Biochemist: The target is an HPr domain-containing protein from Lentisphaerota, possibly just one domain of it: MLERKVVIRNQAGIHCRPSSMILMAAQEFPGCRFKVTSRNGDSDLTSILSLISLGLERGNEVTITADGAEEEAAMEKIAHLFSFEFDFPRE

The starting design is a 91-residue minibinder: MLRLVERFIKNLRGDYERGMLGDARPVLFLINNFINDVERALRMRASDFGDEMLALALDFKRDYKRAPDGEKQAVIKKFIDDLERAIARAN

A model of the two together, with the target as the first chain:
Amino acid sequence: MLERKVVIRNQAGIHCRPSSMILMAAQEFPGCRFKVTSRNGDSDLTSILSLISLGLERGNEVTITADGAEEEAAMEKIAHLFSFEFDFPRE
Amino acid sequence: MLRLVERFIKNLRGDYERGMLGDARPVLFLINNFINDVERALRMRASDFGDEMLALALDFKRDYKRAPDGEKQAVIKKFIDDLERAIARAN
Repeated sequence: MLERKVVIRNQAGIHCRPSSMILMAAQEFPGCRFKVTSRNGDSDLTSILSLISLGLERGNEVTITADGAEEEAAMEKIAHLFSFEFDFPRE
Repeated sequence: MLRLVERFIKNLRGDYERGMLGDARPVLFLINNFINDVERALRMRASDFGDEMLALALDFKRDYKRAPDGEKQAVIKKFIDDLERAIARAN
């Protein structure tokens, strides 16, 4: 099991599009289980409603755990996406 | 379920207004996850609101997949409008 803390960098936070991208990435690792913990609750990355409900904004910190098959590759991808600036460089 | 759907709709409306829902694959993934979440909630506890959410989501998924590319944004807007009306009735 791996654990990593990540800060949200996307200007508009983790809204519907970033959430969709994160959940899509999580499904690339079906043998790996995730948990994302924030001050407002947690999500296991299996529910769009639960992830959106965390209300993650730029500057918020989350703790991510990845446990299972390919957990190193899975953590690298998921942690990257939570800190990714999805809205930039869309201009 | 009502509060989770409210937050989802606000985020979805925000993404729609920002032009973030142009790619069909993330949109289809998002609606599939929404349907799965509603079905899970209905298995835990039957509700008229949950039944309505499922019906709206299935209609949207069908209509969105069938719509020409130039009409897909209008289908998304209708879904958002329908969800907001349903929320207003439930409150």

How does it sit on the target?

Structural biologist: The structures and outcomes here are all computed predictions, not experimental measurements. Two binder helices face the target. On the first, Leu4, Arg7, Phe8, Asn11 and Leu12 cover target Cys16, Ile48, Leu49, Ile52 and Ser53, while Asp15 hydrogen-bonds to target His15 and the adjoining backbone. On the second, Arg25, Phe29 and Leu30 lie along the target helix from Cys16 to Gln27, and Asn33, Phe34 and Asp37 meet target Ser47 through Leu49.

Biochemist: Does the first binder mutation, M20L, weaken the interaction?

Structural biologist: No, the predicted interaction is essentially unaffected. Met20, in the loop between those helices, rests against target Asp87. Leucine only grazes that residue and target His15 and Arg17. Neither greasy side chain seems to offer this polar patch much, and the starting design remains the current lead.

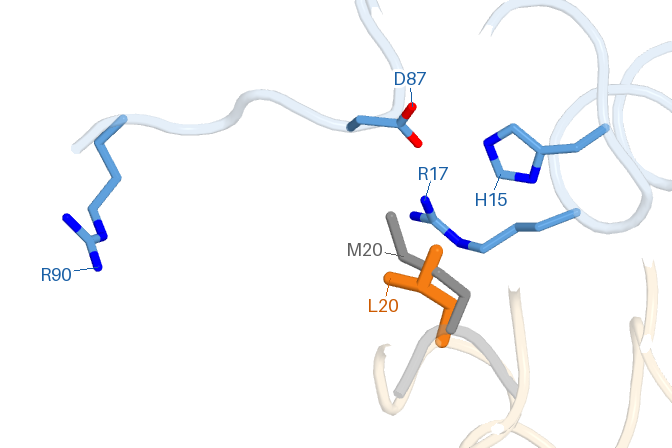
M20L beside target His15, Arg17 and Asp87, with the old side chain gray, the new one orange and target residues blue. Here and below, any dashes link polar atoms that lie close in one sampled model; some don't hold up in repeat predictions, and the text doesn't count them.

Biochemist: Is D15K likely to strengthen binding?

Structural biologist: No, it is predicted to weaken it greatly. Binder Asp15 hydrogen-bonds to target His15 and the backbone of Cys16 and Arg17. A carboxylate can accept bonds from backbone amides at the start of a helix, whereas lysine cannot. That is a plausible cause, though the variant has no reliable pose to inspect.

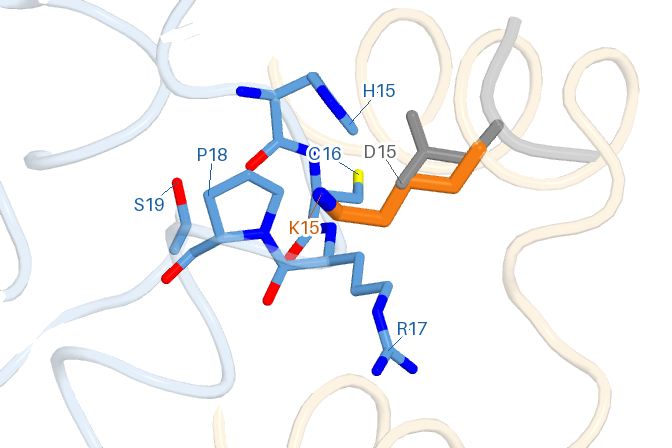
D15K overlaid on the current lead's pose, near target His15, Cys16 and Arg17.

Biochemist: Rate L12E: helps, hurts, or neutral?

Structural biologist: It hurts badly in the prediction. Leu12, on the binder's first helix, sits against target Cys16, and with glutamate the binder finds no convincing placement. Burying a charge at this nonpolar contact is probably costly.

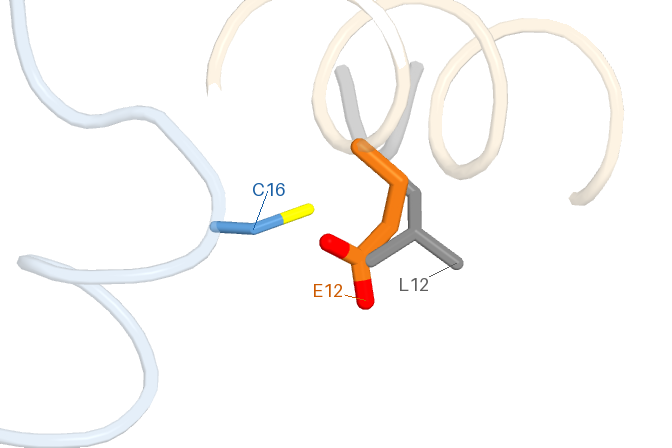
L12E next to target Cys16.

Biochemist: Suppose I introduce L12K+D15I+F34D. What happens to binding?

Structural biologist: Predicted binding decreases sharply, and the pose becomes uncertain. Charges replace binder Leu12 and Phe34, which touch target Cys16 and Leu49 respectively, and isoleucine cannot make Asp15's hydrogen bonds. Any of these could contribute.

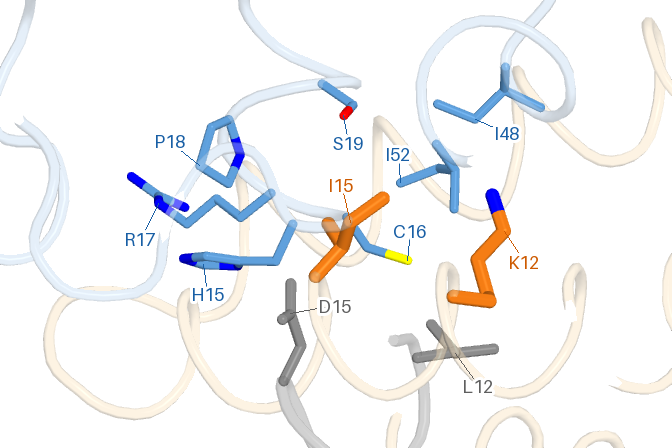
L12K+D15I overlaid on the current lead's pose, near target His15, Cys16, Arg17 and Ile48.

Biochemist: Does D15T+P26L+F29V weaken the interaction?

Structural biologist: Yes, the modelled interaction is far weaker, with no dependable pose. On the binder's second helix, Pro26 only skims the target, while Phe29 spreads across target Ser20, Leu23, Met24 and Gln27. Valine offers less surface, and threonine lacks binder Asp15's charge. I suspect the latter change, but this trial doesn't isolate it.

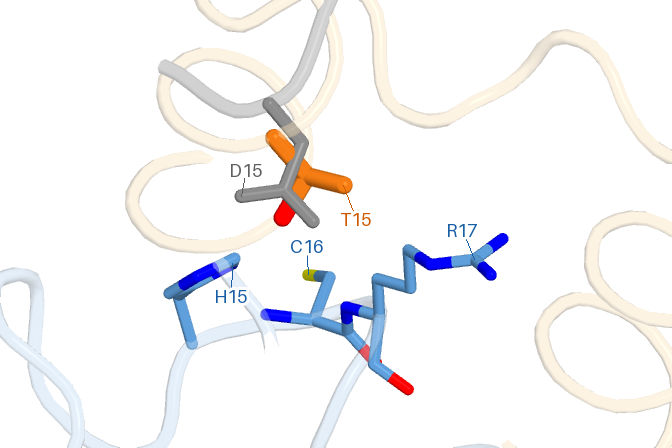
D15T overlaid on the current lead's pose, beside target His15, Cys16 and Arg17.

Biochemist: Is D15P likely to strengthen binding?

Structural biologist: No, much weaker binding is expected, and no clear pose emerges. Proline cannot replace the aspartate's hydrogen bonds around target His15 and may distort the binder's helix. Every replacement here removes the carboxylate, which suggests a shared cause.

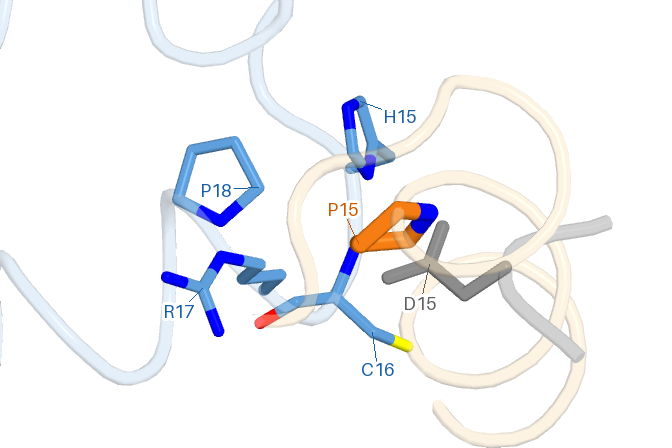
D15P overlaid on the current lead's pose, near target His15 through Pro18.

Biochemist: How would you rate D37L: helps, hurts, or neutral?

Structural biologist: It hurts predicted binding severely. Asp37, on the binder's second helix, hydrogen-bonds to target Ser47 and the backbone of Ile48 and Leu49. Leucine has a similar shape but would presumably leave those polar groups without a partner. The variant cannot be placed with confidence.

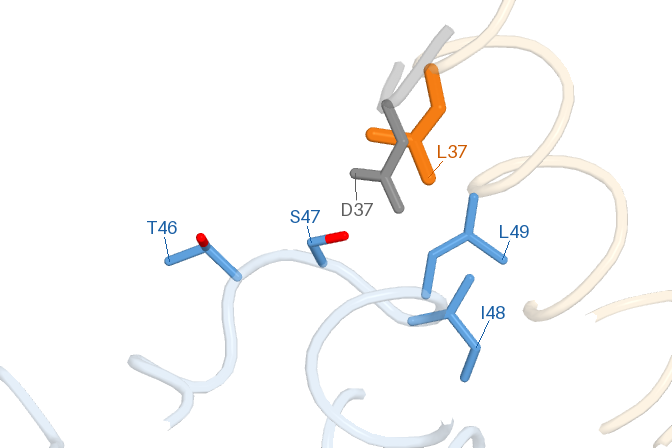
D37L beside target Ser47, Ile48 and Leu49.

Biochemist: What happens to binding if I introduce P26F?

Structural biologist: Computed binding stays put. Where proline makes only glancing contact, phenylalanine lies against target Cys16, Arg17 and Ser20. Binder Phe8 also reaches target Ile52, but binder Leu30 loses target Ser20. The gains and loss may offset each other, and proline stays.

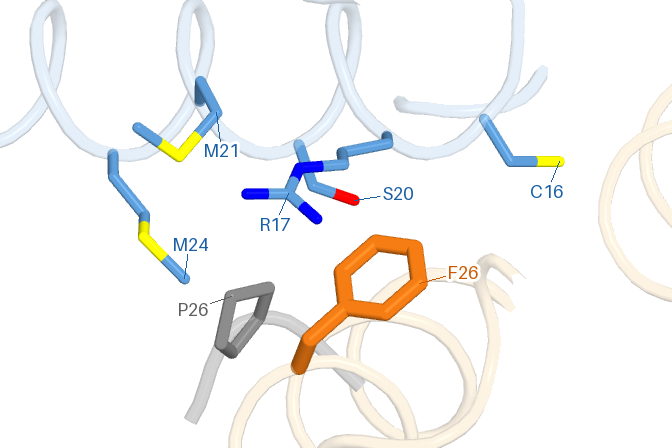
P26F among target Cys16, Arg17, Ser20 and Met21.

Biochemist: Does R18H weaken the interaction?

Structural biologist: No, it is predicted to change little. Arg18, on the binder's first helix, just brushes target Ala12 and His15, and histidine makes no lasting contact. There seems little to lose in this design.

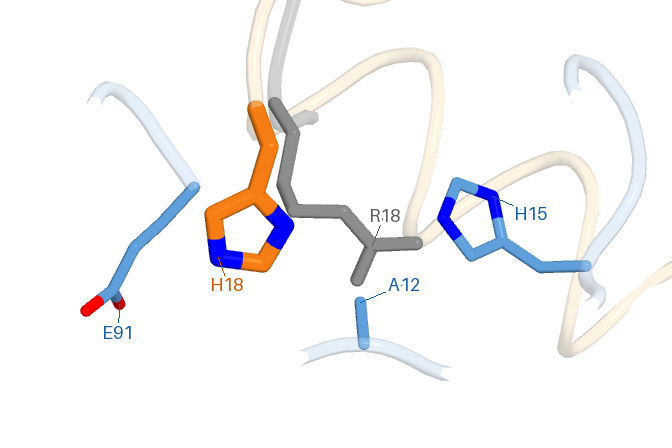
R18H near target Ala12, His15 and Glu91.

Biochemist: Is F29E likely to strengthen binding?

Structural biologist: No, the prediction is roughly neutral. Glutamate keeps the contact with target Met24 but gives up Ser20, Leu23 and Gln27. The contacts don't explain why that costs so little; the ring may contribute less than its footprint suggests.

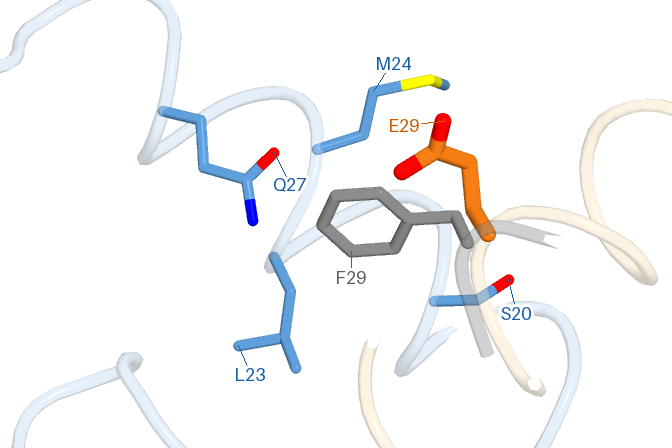
F29E facing target Ser20, Leu23, Met24 and Gln27.

Biochemist: Rate F8V+F29Y+R40K: helps, hurts, or neutral?

Structural biologist: It hurts, according to the prediction. Binder Phe8 touches target Cys16, Ile48 and Leu49, whereas valine reaches Leu49 and Ile52. Binder Tyr29 keeps only target Met24 and Gln27, binder Lys40 loses arginine's faint touch on target Thr46 and Ser47, and binder Leu30 leaves target Ser20. Since F29E is tolerated, I suspect the smaller side chain at position 8, though it isn't tested alone.

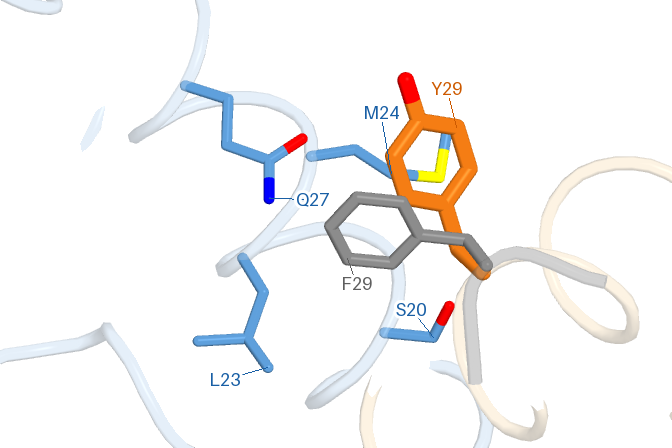
F29Y facing target Ser20, Leu23, Met24 and Gln27.

Biochemist: Say I introduce N11W. What happens to binding?

Structural biologist: Modelled binding decreases. Asn11, on the binder's first helix, touches target Ile52. Tryptophan instead lies on the target loop at Gly13, Ile14 and His15, and binder Leu4 gains target Ser53. These added contacts don't explain the decline, though the bulky ring may fit awkwardly.

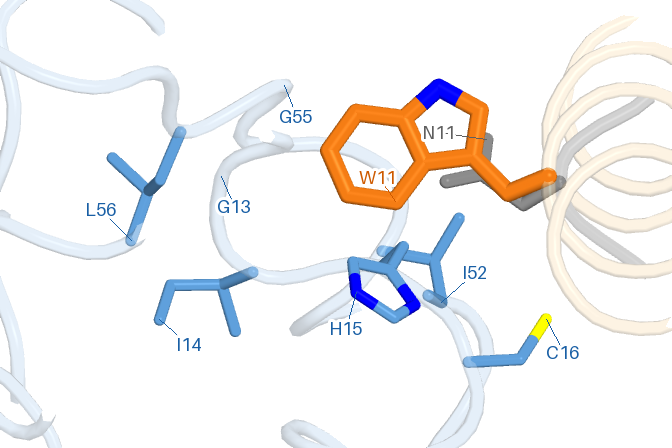
N11W near target Gly13, Ile14, His15 and Ile52.

Biochemist: Does M20D weaken the interaction?

Structural biologist: No, the predicted interaction tightens greatly. In the binder's loop, aspartate trades methionine's contact with target Asp87 for a salt bridge to target Arg17, and binder Arg18 now hydrogen-bonds to target His15. These gains apparently outweigh the like charge of nearby Asp87, and since leucine changes little here, charge pairing is a reasonable explanation. This variant becomes the current lead.

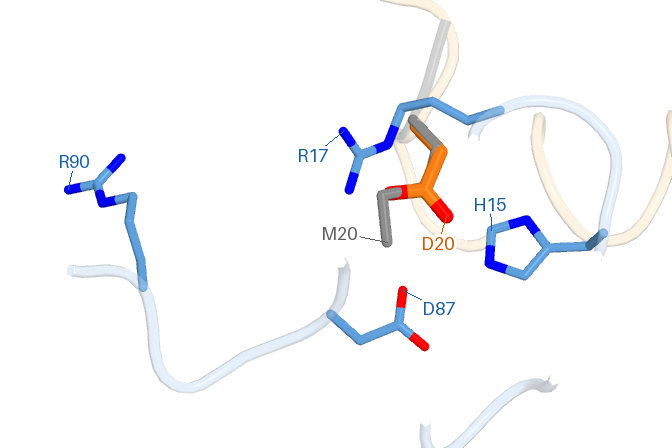
M20D beside target His15, Arg17, Asp87 and Arg90.

Biochemist: On that background, is N11G+L30I+D37M likely to strengthen binding?

Structural biologist: No, computed binding is far weaker, with no trustworthy pose. Glycine removes a side chain touching target Ile52, and isoleucine reshapes one touching target Cys16, Ser20 and Ile48. Methionine cannot reproduce binder Asp37's hydrogen bonds, which may be enough given D37L, but the mutations aren't separated.

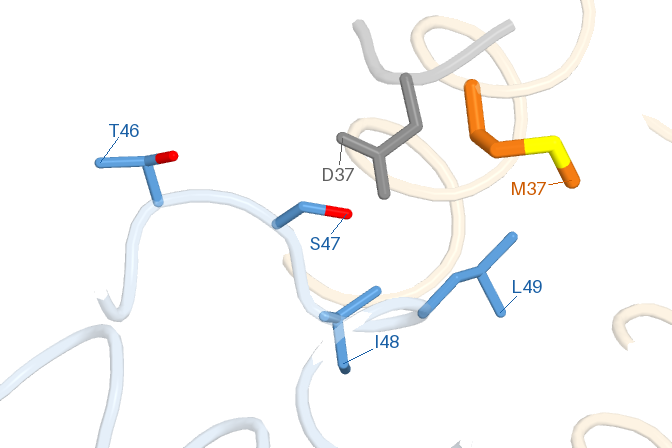
D37M beside target Ser47, Ile48 and Leu49.

Biochemist: Your rating for N33V: helps, hurts, or neutral?

Structural biologist: It helps predicted binding. Asn33, on the binder's second helix, leans on target Ile48. Valine keeps that contact and adds target Ser47, and a small nonpolar side chain probably suits the isoleucine better than an amide does. The current lead now carries M20D+N33V.

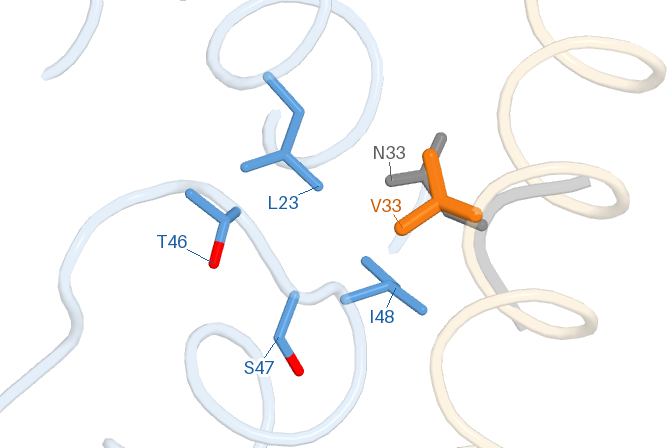
N33V near target Leu23, Ser47 and Ile48.

Biochemist: Suppose I add R7S+P26I+L30M. What happens to binding?

Structural biologist: Binding is predicted to increase. Binder Arg7 touches target Ile52 and hydrogen-bonds to the Ser53 backbone, while serine hardly reaches Ile52. Binder Ile26 settles against target Met21, which proline only grazes, and binder Met30 keeps target Cys16 but loses Ile48. Better packing at position 26 might outweigh the losses, but no single mutation can take the credit. All three join the current lead.

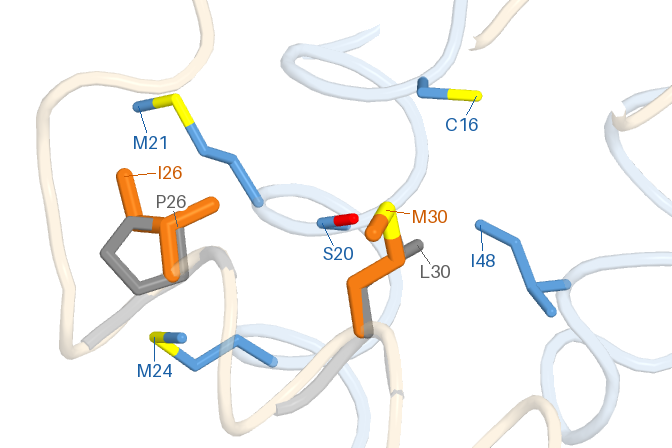
P26I+L30M among target Cys16, Ser20, Met21, Met24 and Ile48.

Biochemist: Does N11G+I26L+D37E weaken the interaction?

Structural biologist: Yes, drastically in the prediction, leaving no settled pose. Binder Asn11 now touches target His15 and Ile52, and glycine removes that side chain, while leucine alters the shape facing target Met21. Glutamate keeps binder Asp37's charge but may be too long for its hydrogen bonds, although this trial can't establish that.

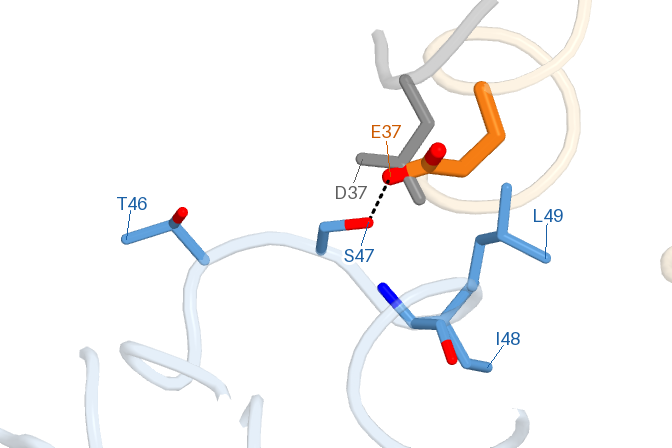
D37E beside target Ser47, Ile48 and Leu49.

Biochemist: Is L4P likely to strengthen binding?

Structural biologist: No, it is expected to be neutral. Binder Leu4 rests on target Leu49. Proline only skims target Leu49 and Ser53, but binder Val5 picks up the Leu49 contact, perhaps compensating. Proline also tends to be less disruptive near the start of a helix. The current lead keeps leucine.

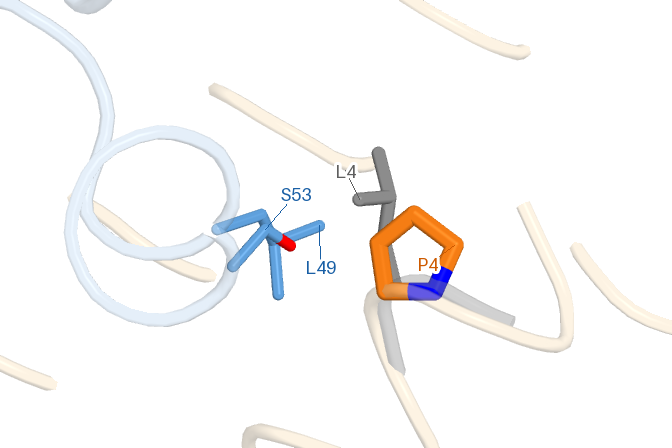
L4P near target Leu49 and Ser53.

Biochemist: Which design is best overall?

Structural biologist: The one carrying R7S+M20D+P26I+L30M+N33V, with a confidently modelled interface and far better predicted binding than the start: MLRLVESFIKNLRGDYERGDLGDARIVLFMINVFINDVERALRMRASDFGDEMLALALDFKRDYKRAPDGEKQAVIKKFIDDLERAIARAN

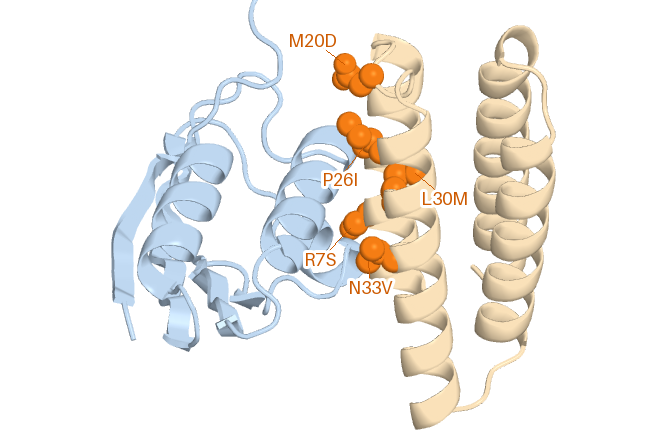
The final complex, with the target pale blue, the binder pale orange and side chains that differ from the start as orange spheres.

Biochemist: So what does this target want from a binder?

Structural biologist: The predictions favor aspartates at binder positions 15 and 37, where a short carboxylate can hydrogen-bond to the target's backbone and to His15 or Ser47. Every variant replacing either fares far worse. Between them, they favor nonpolar binder residues, namely Phe8, Leu12, Met30, Val33 and Phe34, over target Cys16, Ile48 and Leu49, though only Leu12 and Val33 are supported by single mutations.

At the edge, they favor aspartate at binder position 20 beside target Arg17, a contact that persists in the final model although the salt bridge is no longer evident. Binder Ile26 against target Met21 is favored only as part of a combination. Binder positions 4, 18 and 29 each tolerate a substitution, but Arg18 is varied only before it gains its hydrogen bond.

The predictions argue against a charge at binder position 12, tryptophan at 11 and, less certainly, a small side chain at 8. Above all, they favor keeping both backbone-binding aspartates and the nonpolar surface between them.